Mutations in a nanobody designed against a stress-response A/B barrel protein

The target is the stress-response A/B barrel domain-containing protein from Tetrasphaera japonica.

Target sequence: MPDPGGHEPKPTRSLTHSTADGRKDTIMAIQQVTLSWLKEPDNEDHIRRLTEAAEKLKEIPGVCEVSIHPCARLGRPSQDETFHSALVVRFESAEAARAYGPHPLHVRAAELSQELTTQVRSYSYEL

Starting nanobody sequence: QVQLQESGGGLVQAGGSLRLSCAASGTTSKDSEWGWYRQAPGKEREFVAAIGFKNQPDYADSVKGRFTISRDNAKNTVYLQMNSLKPEDTAVYYCAVFFFTINAAFFDIYWGQGTQVTVSS

Predicted structure:
């Protein structure tokens, strides 16, 4: 029987670990969502290049998960469905999220985004 | 639109010091993050130092303890104090600023043109 792994989103939870002096600290994981409006939304080469750059972000220290997905056009009037893709990055901590910005792999992805998008909007939140 | 101008590069003997400056023309914001990067001939551009909007510095391991990044928001300027320079620090140094414009909703990167640092042994 095949293992039924990998289909469903994994649950999100706070990370906790003890310090050397025995105090418990809560390390707040951070999720960042970046919505992108593509200059050429149907250009499969542009989408491939953005996906490849996003996949490299997993190599950045403190990046736990990375995924990139098209807008789900559900027809809901209360939702902004004008964006074309969402990049989702989960960080182990706020410190990891801050170090991510200037990291060369992120800078390369941001340069590509600057070339291929008309607009981005980015949101970070605690998990 | 932002334009960045680096200065302070040059030739220095190993063990010496240089201070790089990068001044922005145009509008920046207090939420901007700044970085210094370098590229030696035949190598990929690499991270040197960054300073975030809370003035928290971060450094590449190869420069920790020798280089210090700082910013002066009133002058729209970021600095890199480089001490105990080694020949391996020879490169073109670029500053970058990362921000978005309030009405454009972009996250943009602006780069300077670079300043040469050469460390002779």
């Amino acid at each position: 029987m095949p293992d039924p792994g990998g289909h469903e989103p994994k649950p999100t939870r706070s990370l906790t670990h003890s310090t050397a002096d025995g105090r418990k600290d809560t390390i707040m994981a951070i999720q960042q969502v970046t919505l992108s409006w593509l200059k050429e939304p149907d250009n499969e080469d542009h989408i491939r290049r953005l996906t490849e750059a996003a996949e490299k972000l997993k190599e950045i220290p403190g990046v736990c998960e990375v995924s990139i997905h098209p807008c789900a056009r559900l027809g809901r009037p209360s939702q902004d469905e004008t964006f074309h893709s969402a990049l989702v990055v989960r960080f182990e901590s706020a410190e990891a999220a801050r170090a991510y910005g200037p990291h060369p792999l992120h800078v390369r992805a941001a340069e590509l985004s600057q070339e291929l998008t008309t607009q981005v909007r980015s949101y970070s939140y605690e998990l | 639109q932002v334009q960045l101008q680096e200065s302070g590069g040059g030739l220095v003997q190993a063990g010496g010091s240089l201070r790089l400056s990068c001044a922005a023309s145009g509008t920046t914001s207090k939420d901007s993050e700044w970085g210094w990067y370098r590229q030696a001939p035949g190598k990929e551009r690499e991270f040197v130092a960054a300073i975030g909007f809370k003035n928290q510095p971060d450094y590449a391991d190869s420069v920790k303890g020798r280089f210090t990044i700082s910013r002066d928001n009133a002058k729209n300027t970021v600095y890199l104090q480089m001490n105990s320079l080694k020949p391996e620090d020879t490169a073109v140094y670029y500053c970058a600023v990362f921000f978005f414009t309030i009405n454009a909703a972009f996250f943009d990167i602006y780069w300077g043109q670079g300043t040469q640092v050469t460390v002779s042994s």

All structures and binding outcomes here are predicted from models of the complex, and none is measured.

The first candidate carries Phe107Pro in the binder's CDR3 loop, where the phenylalanine lightly contacts target His106 and Val120. With this mutation, the binder is predicted to bind worse than the starting nanobody, which remains the working design. No reliable binding position emerges, perhaps because proline both removes the aromatic ring and constrains the backbone.

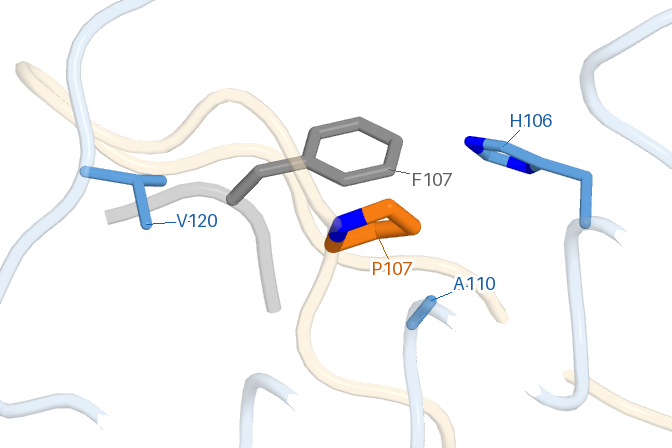
Phe107Pro is shown near target His106, Ala110 and Val120, with the old side chain in gray, the new one in orange and target residues in blue. Each close-up shows one of several predicted models, with close polar atoms joined by dashes; the text counts only contacts that most of the models share.

Phe100Tyr and Phe106Lys are introduced together in CDR3, where Phe100 has no consistent contact and Phe106 rests against target Thr118 and Gln119. The variant gains predicted affinity and becomes the working design. Tyr100 hydrogen-bonds to the backbone of target Val120, which Lys106 only grazes. The added hydroxyl plausibly anchors the loop, although the two effects cannot be separated.

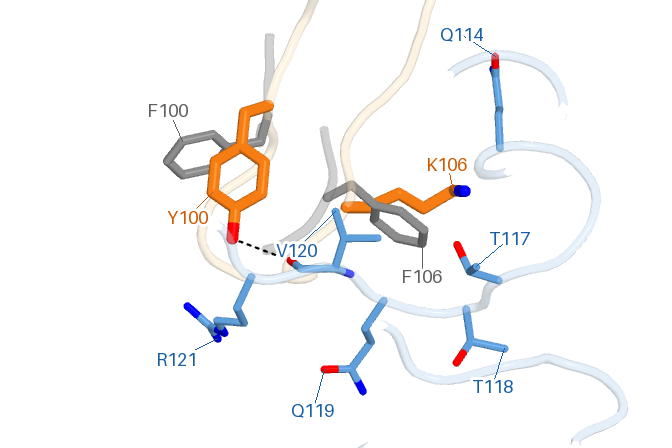
Phe100Tyr and Phe106Lys are shown with target Gln114 and Thr117 through Arg121.

Phe107Asp replaces a ring that now lies against Ala110 in a target helix. Predicted binding by this variant trails that of the working design. The binder cannot be placed with confidence, and a short, charged side chain is probably a poor partner for the alanine's nonpolar methyl group.

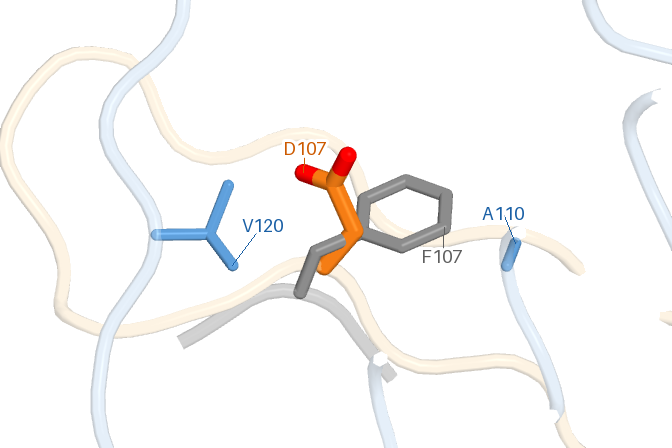
Phe107Asp is shown with target Ala110 and Val120.

Phe98Leu alters a CDR3 residue that sits against target Val107. Carrying it, the binder is expected to bind worse than the working design. Leu98 loses that contact and only brushes target Gly101, suggesting that a smaller hydrophobic side chain cannot fill the same space.

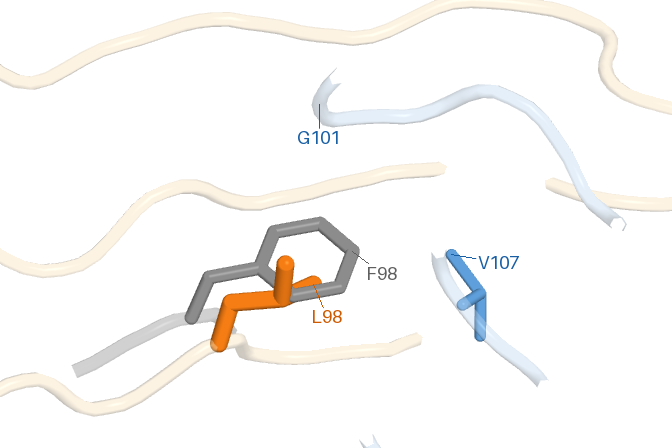
Phe98Leu is shown with target Gly101 and Val107.

Tyr100Pro replaces the tyrosine that hydrogen-bonds to the backbone of target Val120. The variant loses predicted affinity relative to the working design. Pro100 makes no lasting contact, and binder Ala105 no longer rests on target Arg121, so proline may disturb the loop as well as remove the bond.

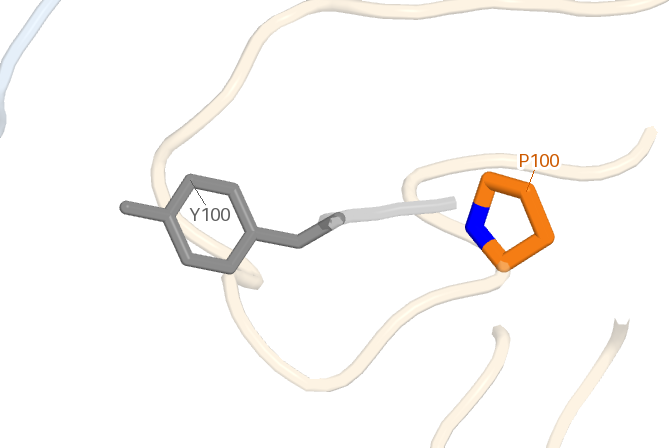
Tyr100Pro is shown with the earlier binder superimposed on the new pose and no target residue near enough to draw.

In CDR2, Asp58Ser changes a residue in marginal contact with target Ala99. Modeled binding resembles that of the working design, so Asp58 stays. Ser58 makes similarly faint contact with target Pro102, and the position appears to contribute little at this stage.

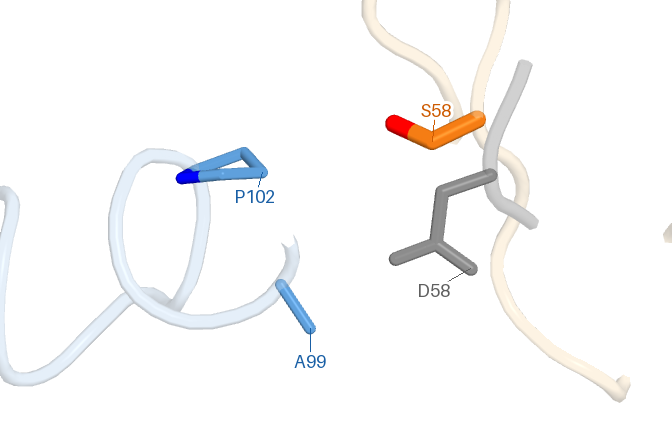
Asp58Ser is shown with target Ala99 and Pro102.

The next candidate combines Ile102Leu and Ala105Lys in CDR3. Ile102 grazes target Arg121, while Ala105 lies against target Gln119 and Arg121 and forms a backbone-to-backbone hydrogen bond with Val120. Carrying both mutations, the binder is predicted to bind like the working design, and neither is kept. Leu102 has no persistent contact. Lys105 preserves the alanine's contacts but brings a positive charge close to target Arg121, and binder Lys106 gains a hydrogen bond to the backbone of target Thr117. Position 105 may tolerate the change because its hydrogen bond does not involve the side chain.

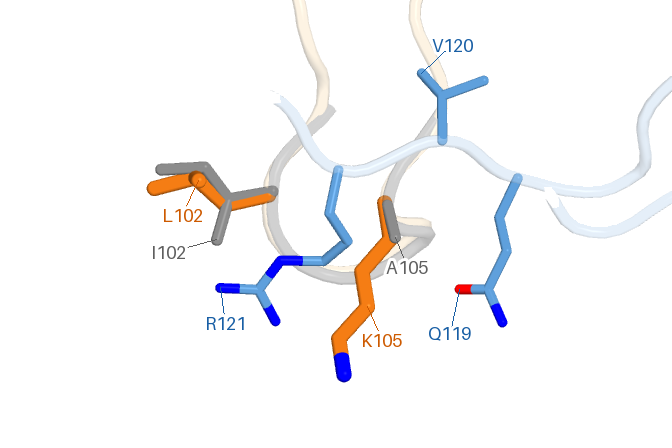
Ile102Leu and Ala105Lys are shown with target Gln119, Val120 and Arg121.

Gln56Arg in CDR2 is tested with Ala104Glu and Ile109Val in CDR3. Gln56 and Ala104 lightly contact target Arg98 and Gln119, respectively, while Ile109 rests on target Ala110 and Glu111 and hydrogen-bonds through its backbone to Gln114. Predicted affinity is on a par with the working design, which is retained. Arg56 lies against target Arg98 despite their like charges, and Glu104 remains peripheral. Val109 keeps the hydrogen bond and the Glu111 contact but loses target Ala110, and binder Arg45 loses its salt bridge to target Glu111. Gains and losses may cancel here.

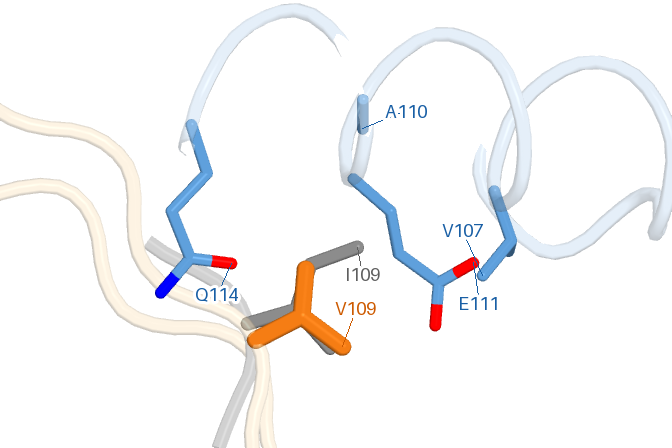
Ile109Val is shown with target Val107, Ala110, Glu111 and Gln114.

Ile102Leu is then tested alone, changing the residue that skims target Arg121. Computed binding resembles that of the working design, and the mutation is set aside. Leucine makes the same faint contact, as would be expected of a conservative exchange at the edge of the interface.

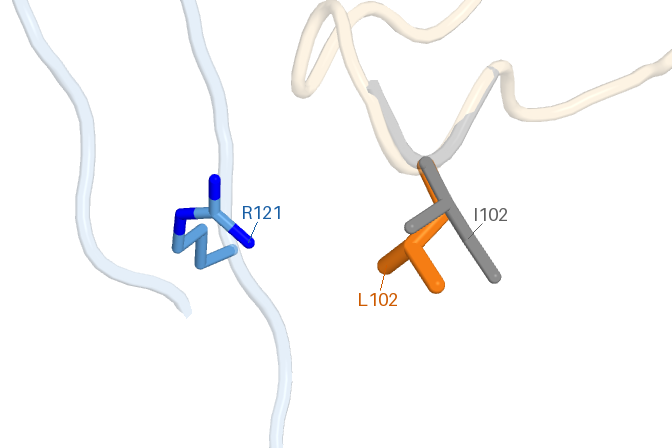
Ile102Leu is shown with target Arg121.

Another candidate combines Phe98Leu, Ile102Trp and Lys106Val. Phe98 sits against target Val107, while Ile102 and Lys106 graze target Arg121 and Val120, respectively. With these mutations, the binder is predicted to bind worse than the working design. Its position on the target shifts, leaving Trp102 without a stable contact, Leu98 brushing target Gly101 and Val107, and Val106 brushing target Thr118 through Val120. Binder Tyr100 also loses its hydrogen bond, and Ala105 its contact with target Gln119. Phe98Leu is unfavorable alone and probably contributes, but the others may too.

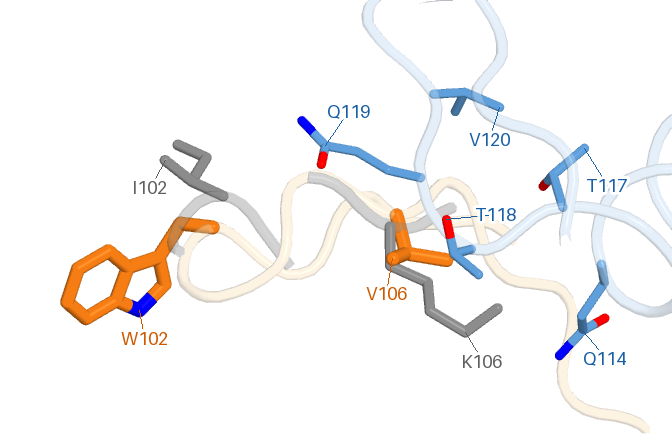
Ile102Trp and Lys106Val are shown with target Gln114 and Thr117 through Val120.

Ile109Thr places a smaller, polar residue where isoleucine meets target Ala110 and Glu111. The variant shows a loss of predicted affinity against the working design. Thr109 keeps the backbone hydrogen bond to target Gln114 but neither packing contact, which suggests that nonpolar bulk against this helix matters.

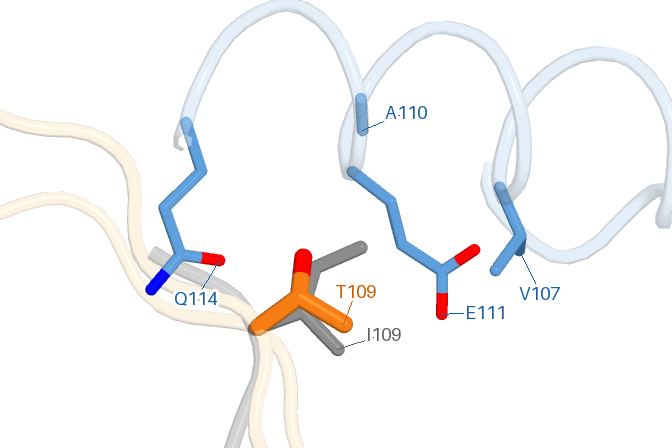
Ile109Thr is shown with target Val107, Ala110, Glu111 and Gln114.

Ala104Glu and Ala105Lys are next combined with Asp108Leu, also in CDR3. Ala104 grazes target Gln119, Ala105 lies along the target strand from Gln119 to Arg121, and Asp108 hydrogen-bonds to target Gln114. Predicted binding surpasses that of the working design, and all three are carried forward. Leu108 trades the hydrogen bond for packing against Gln114, Glu104 lightly contacts target Thr118 and Gln119, and Lys105 keeps the strand contacts. Binder Lys105 and Lys106 lie near like charges on target Arg121 and Lys39, respectively. Leucine may be easier to bury than aspartate, and the other two mutations have appeared in neutral combinations, but no candidate isolates Asp108Leu.

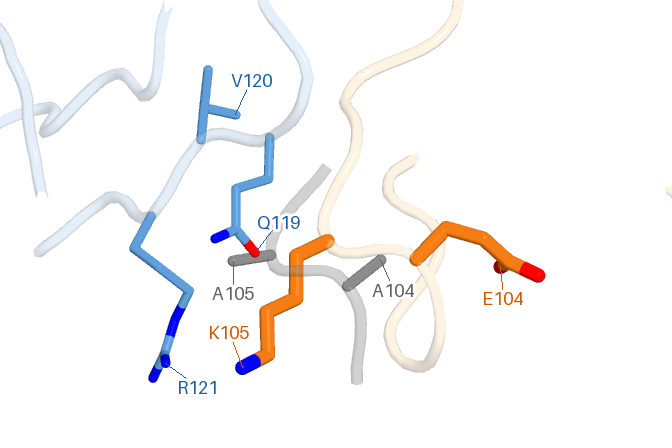
Ala104Glu and Ala105Lys are shown with target Gln119, Val120 and Arg121.

Gly52Asp adds a side chain at a CDR2 position with no regular target contact. Carrying it, the binder is predicted to bind better than the working design and takes its place. Asp52 just reaches target Arg98. So light a contact explains little, although attraction between the opposite charges may help.

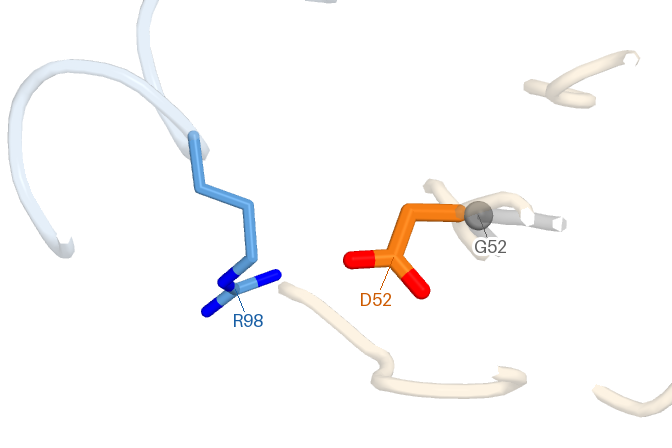
Gly52Asp is shown with target Arg98.

Phe107Asn and Ile109Thr together replace the binder residues that cover target Ala110, with Ile109 also contacting target Glu111 and Gln114. The result is a large loss of predicted affinity relative to the working design. The model finds no dependable arrangement for the complex. Both polar substitutions probably remove hydrophobic contact with the helix, in line with earlier results at each position.

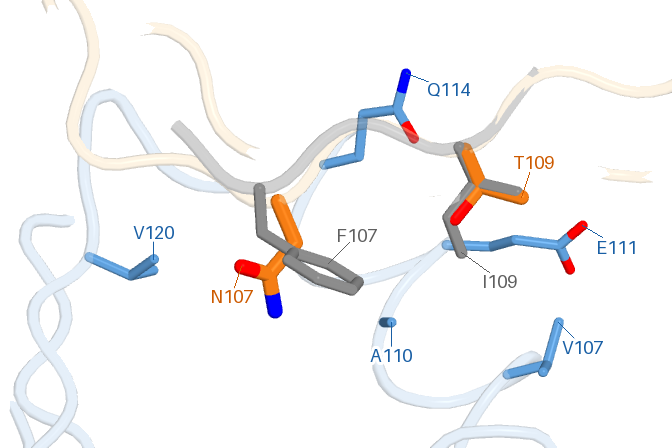
Phe107Asn and Ile109Thr are superimposed on the earlier design's pose, with target Val107, Ala110, Glu111, Gln114 and Val120.

Gln56Arg is tested by itself, replacing a glutamine that now rests against target Arg98. Modeled binding exceeds that of the working design, and the mutation is adopted. Arg56 keeps the packing and adds a hydrogen bond from its backbone to Arg98. Binder Asp52 may offset the repulsion between the two arginines. The earlier neutral candidate with Arg56 lacks that aspartate and also carries Ile109Val, either of which could account for the difference.

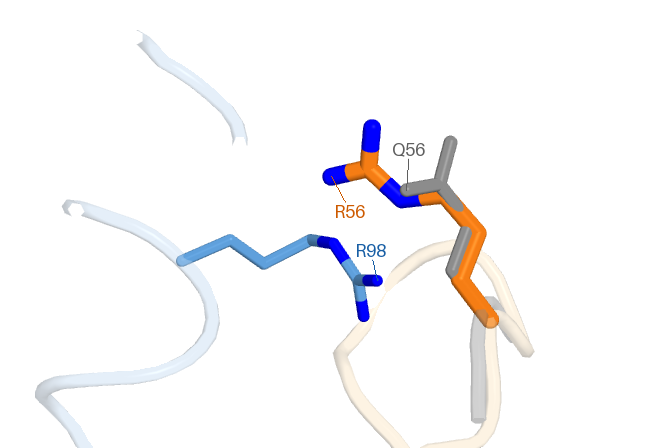
Gln56Arg is shown with target Arg98.

Arg56Asn replaces that arginine beside target Arg98, while Glu104Asn changes a residue that skims target Thr118 and Gln119. Carrying both, the binder is expected to bind far worse than the working design. Asn56 still meets Arg98 but lacks the hydrogen bond, and Asn104 grazes target Val120 and Arg121. Binder Tyr100 loses its bond and packing with target Val120, and Lys106 loses a hydrogen bond to the backbone of target Gln114. The large effect may reflect both loops loosening, and cannot be assigned to either mutation.

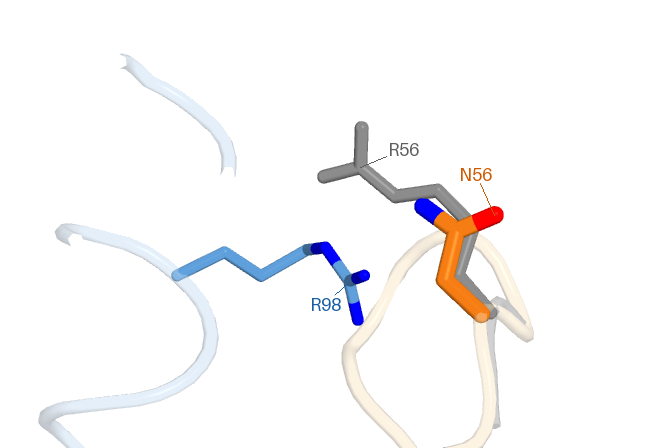
Arg56Asn is shown with target Arg98.

Phe107Pro is revisited in the current background, where the ring lies against target Ala110. The variant shows a large drop in predicted affinity from the working design. Pro107 settles against target Val120 instead, while binder Tyr100 loses its packing there and Arg56 loses its hydrogen bond to target Arg98. The disturbance thus appears to spread well beyond the mutated site.

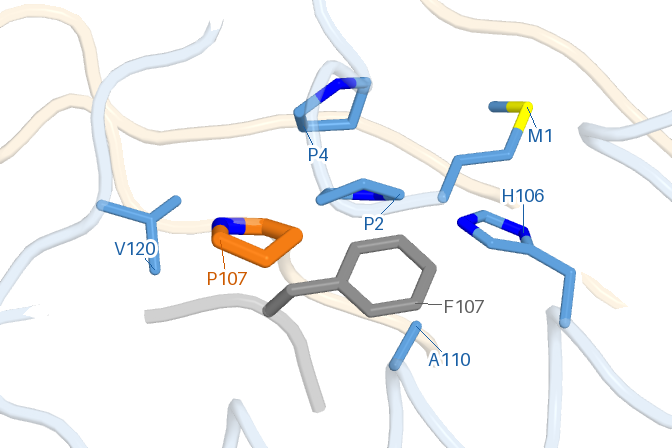
Phe107Pro is shown with target His106, Ala110 and Val120, along with target Met1, Pro2 and Pro4.

Arg56His and Tyr100Phe change residues that both pack and hydrogen-bond with the target, at Arg98 and Val120, respectively. Predicted binding trails that of the working design, which is kept. His56 has no sustained contact, and Phe100, lacking the hydroxyl, only brushes Val120. Either lost interaction could explain the decline.

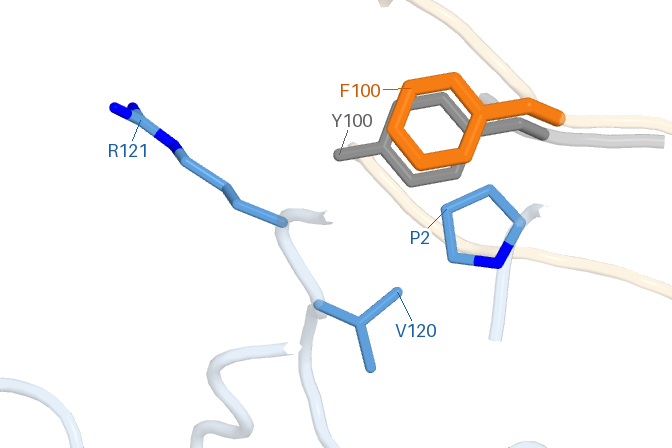
Tyr100Phe is shown with target Pro2, Val120 and Arg121.

The best design overall carries Gly52Asp, Gln56Arg, Phe100Tyr, Ala104Glu, Ala105Lys, Phe106Lys and Asp108Leu. It is predicted to bind far better than the starting nanobody, with moderate confidence in the modeled interface.

Final sequence: QVQLQESGGGLVQAGGSLRLSCAASGTTSKDSEWGWYRQAPGKEREFVAAIDFKNRPDYADSVKGRFTISRDNAKNTVYLQMNSLKPEDTAVYYCAVFFYTINEKKFLIYWGQGTQVTVSS

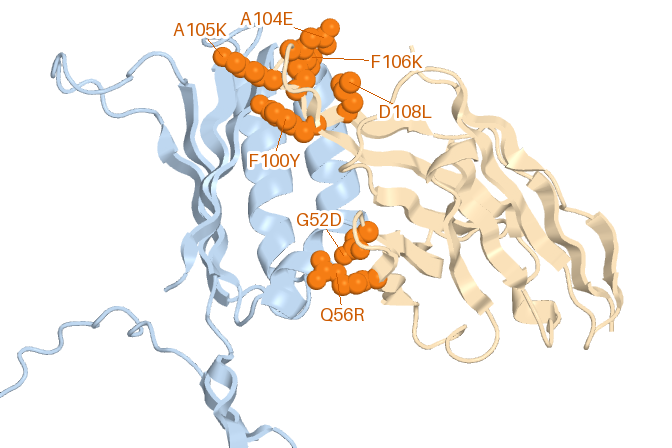
The final complex is shown with the target in pale blue, the binder in pale orange and side chains that differ from the start as orange spheres.

The predictions favor a binder that covers the target helix from Val107 to Gln114 with large hydrophobic side chains: phenylalanine at binder positions 98 and 107, isoleucine at 109 and, less certainly, leucine at 108. Binder Trp111 also contacts this helix, and Tyr37, Phe47 and Ala50 meet target Pro102, although none of these is varied.

Along target Thr117 through Arg121, the favored designs hydrogen-bond to the backbone through binder Tyr100, Lys106 and the main chain of residue 105. Around target Arg98, they place aspartate at binder position 52 and arginine at 56, and both Asp52 and Asp58 form salt bridges to it in the final model. Binder positions 102, 104 and 105 appear to tolerate some variation. The predictions argue against proline at 100 or 107, small polar residues at 107 or 109, leucine at 98, and combinations that give up the hydrogen bonds of Arg56 and Tyr100.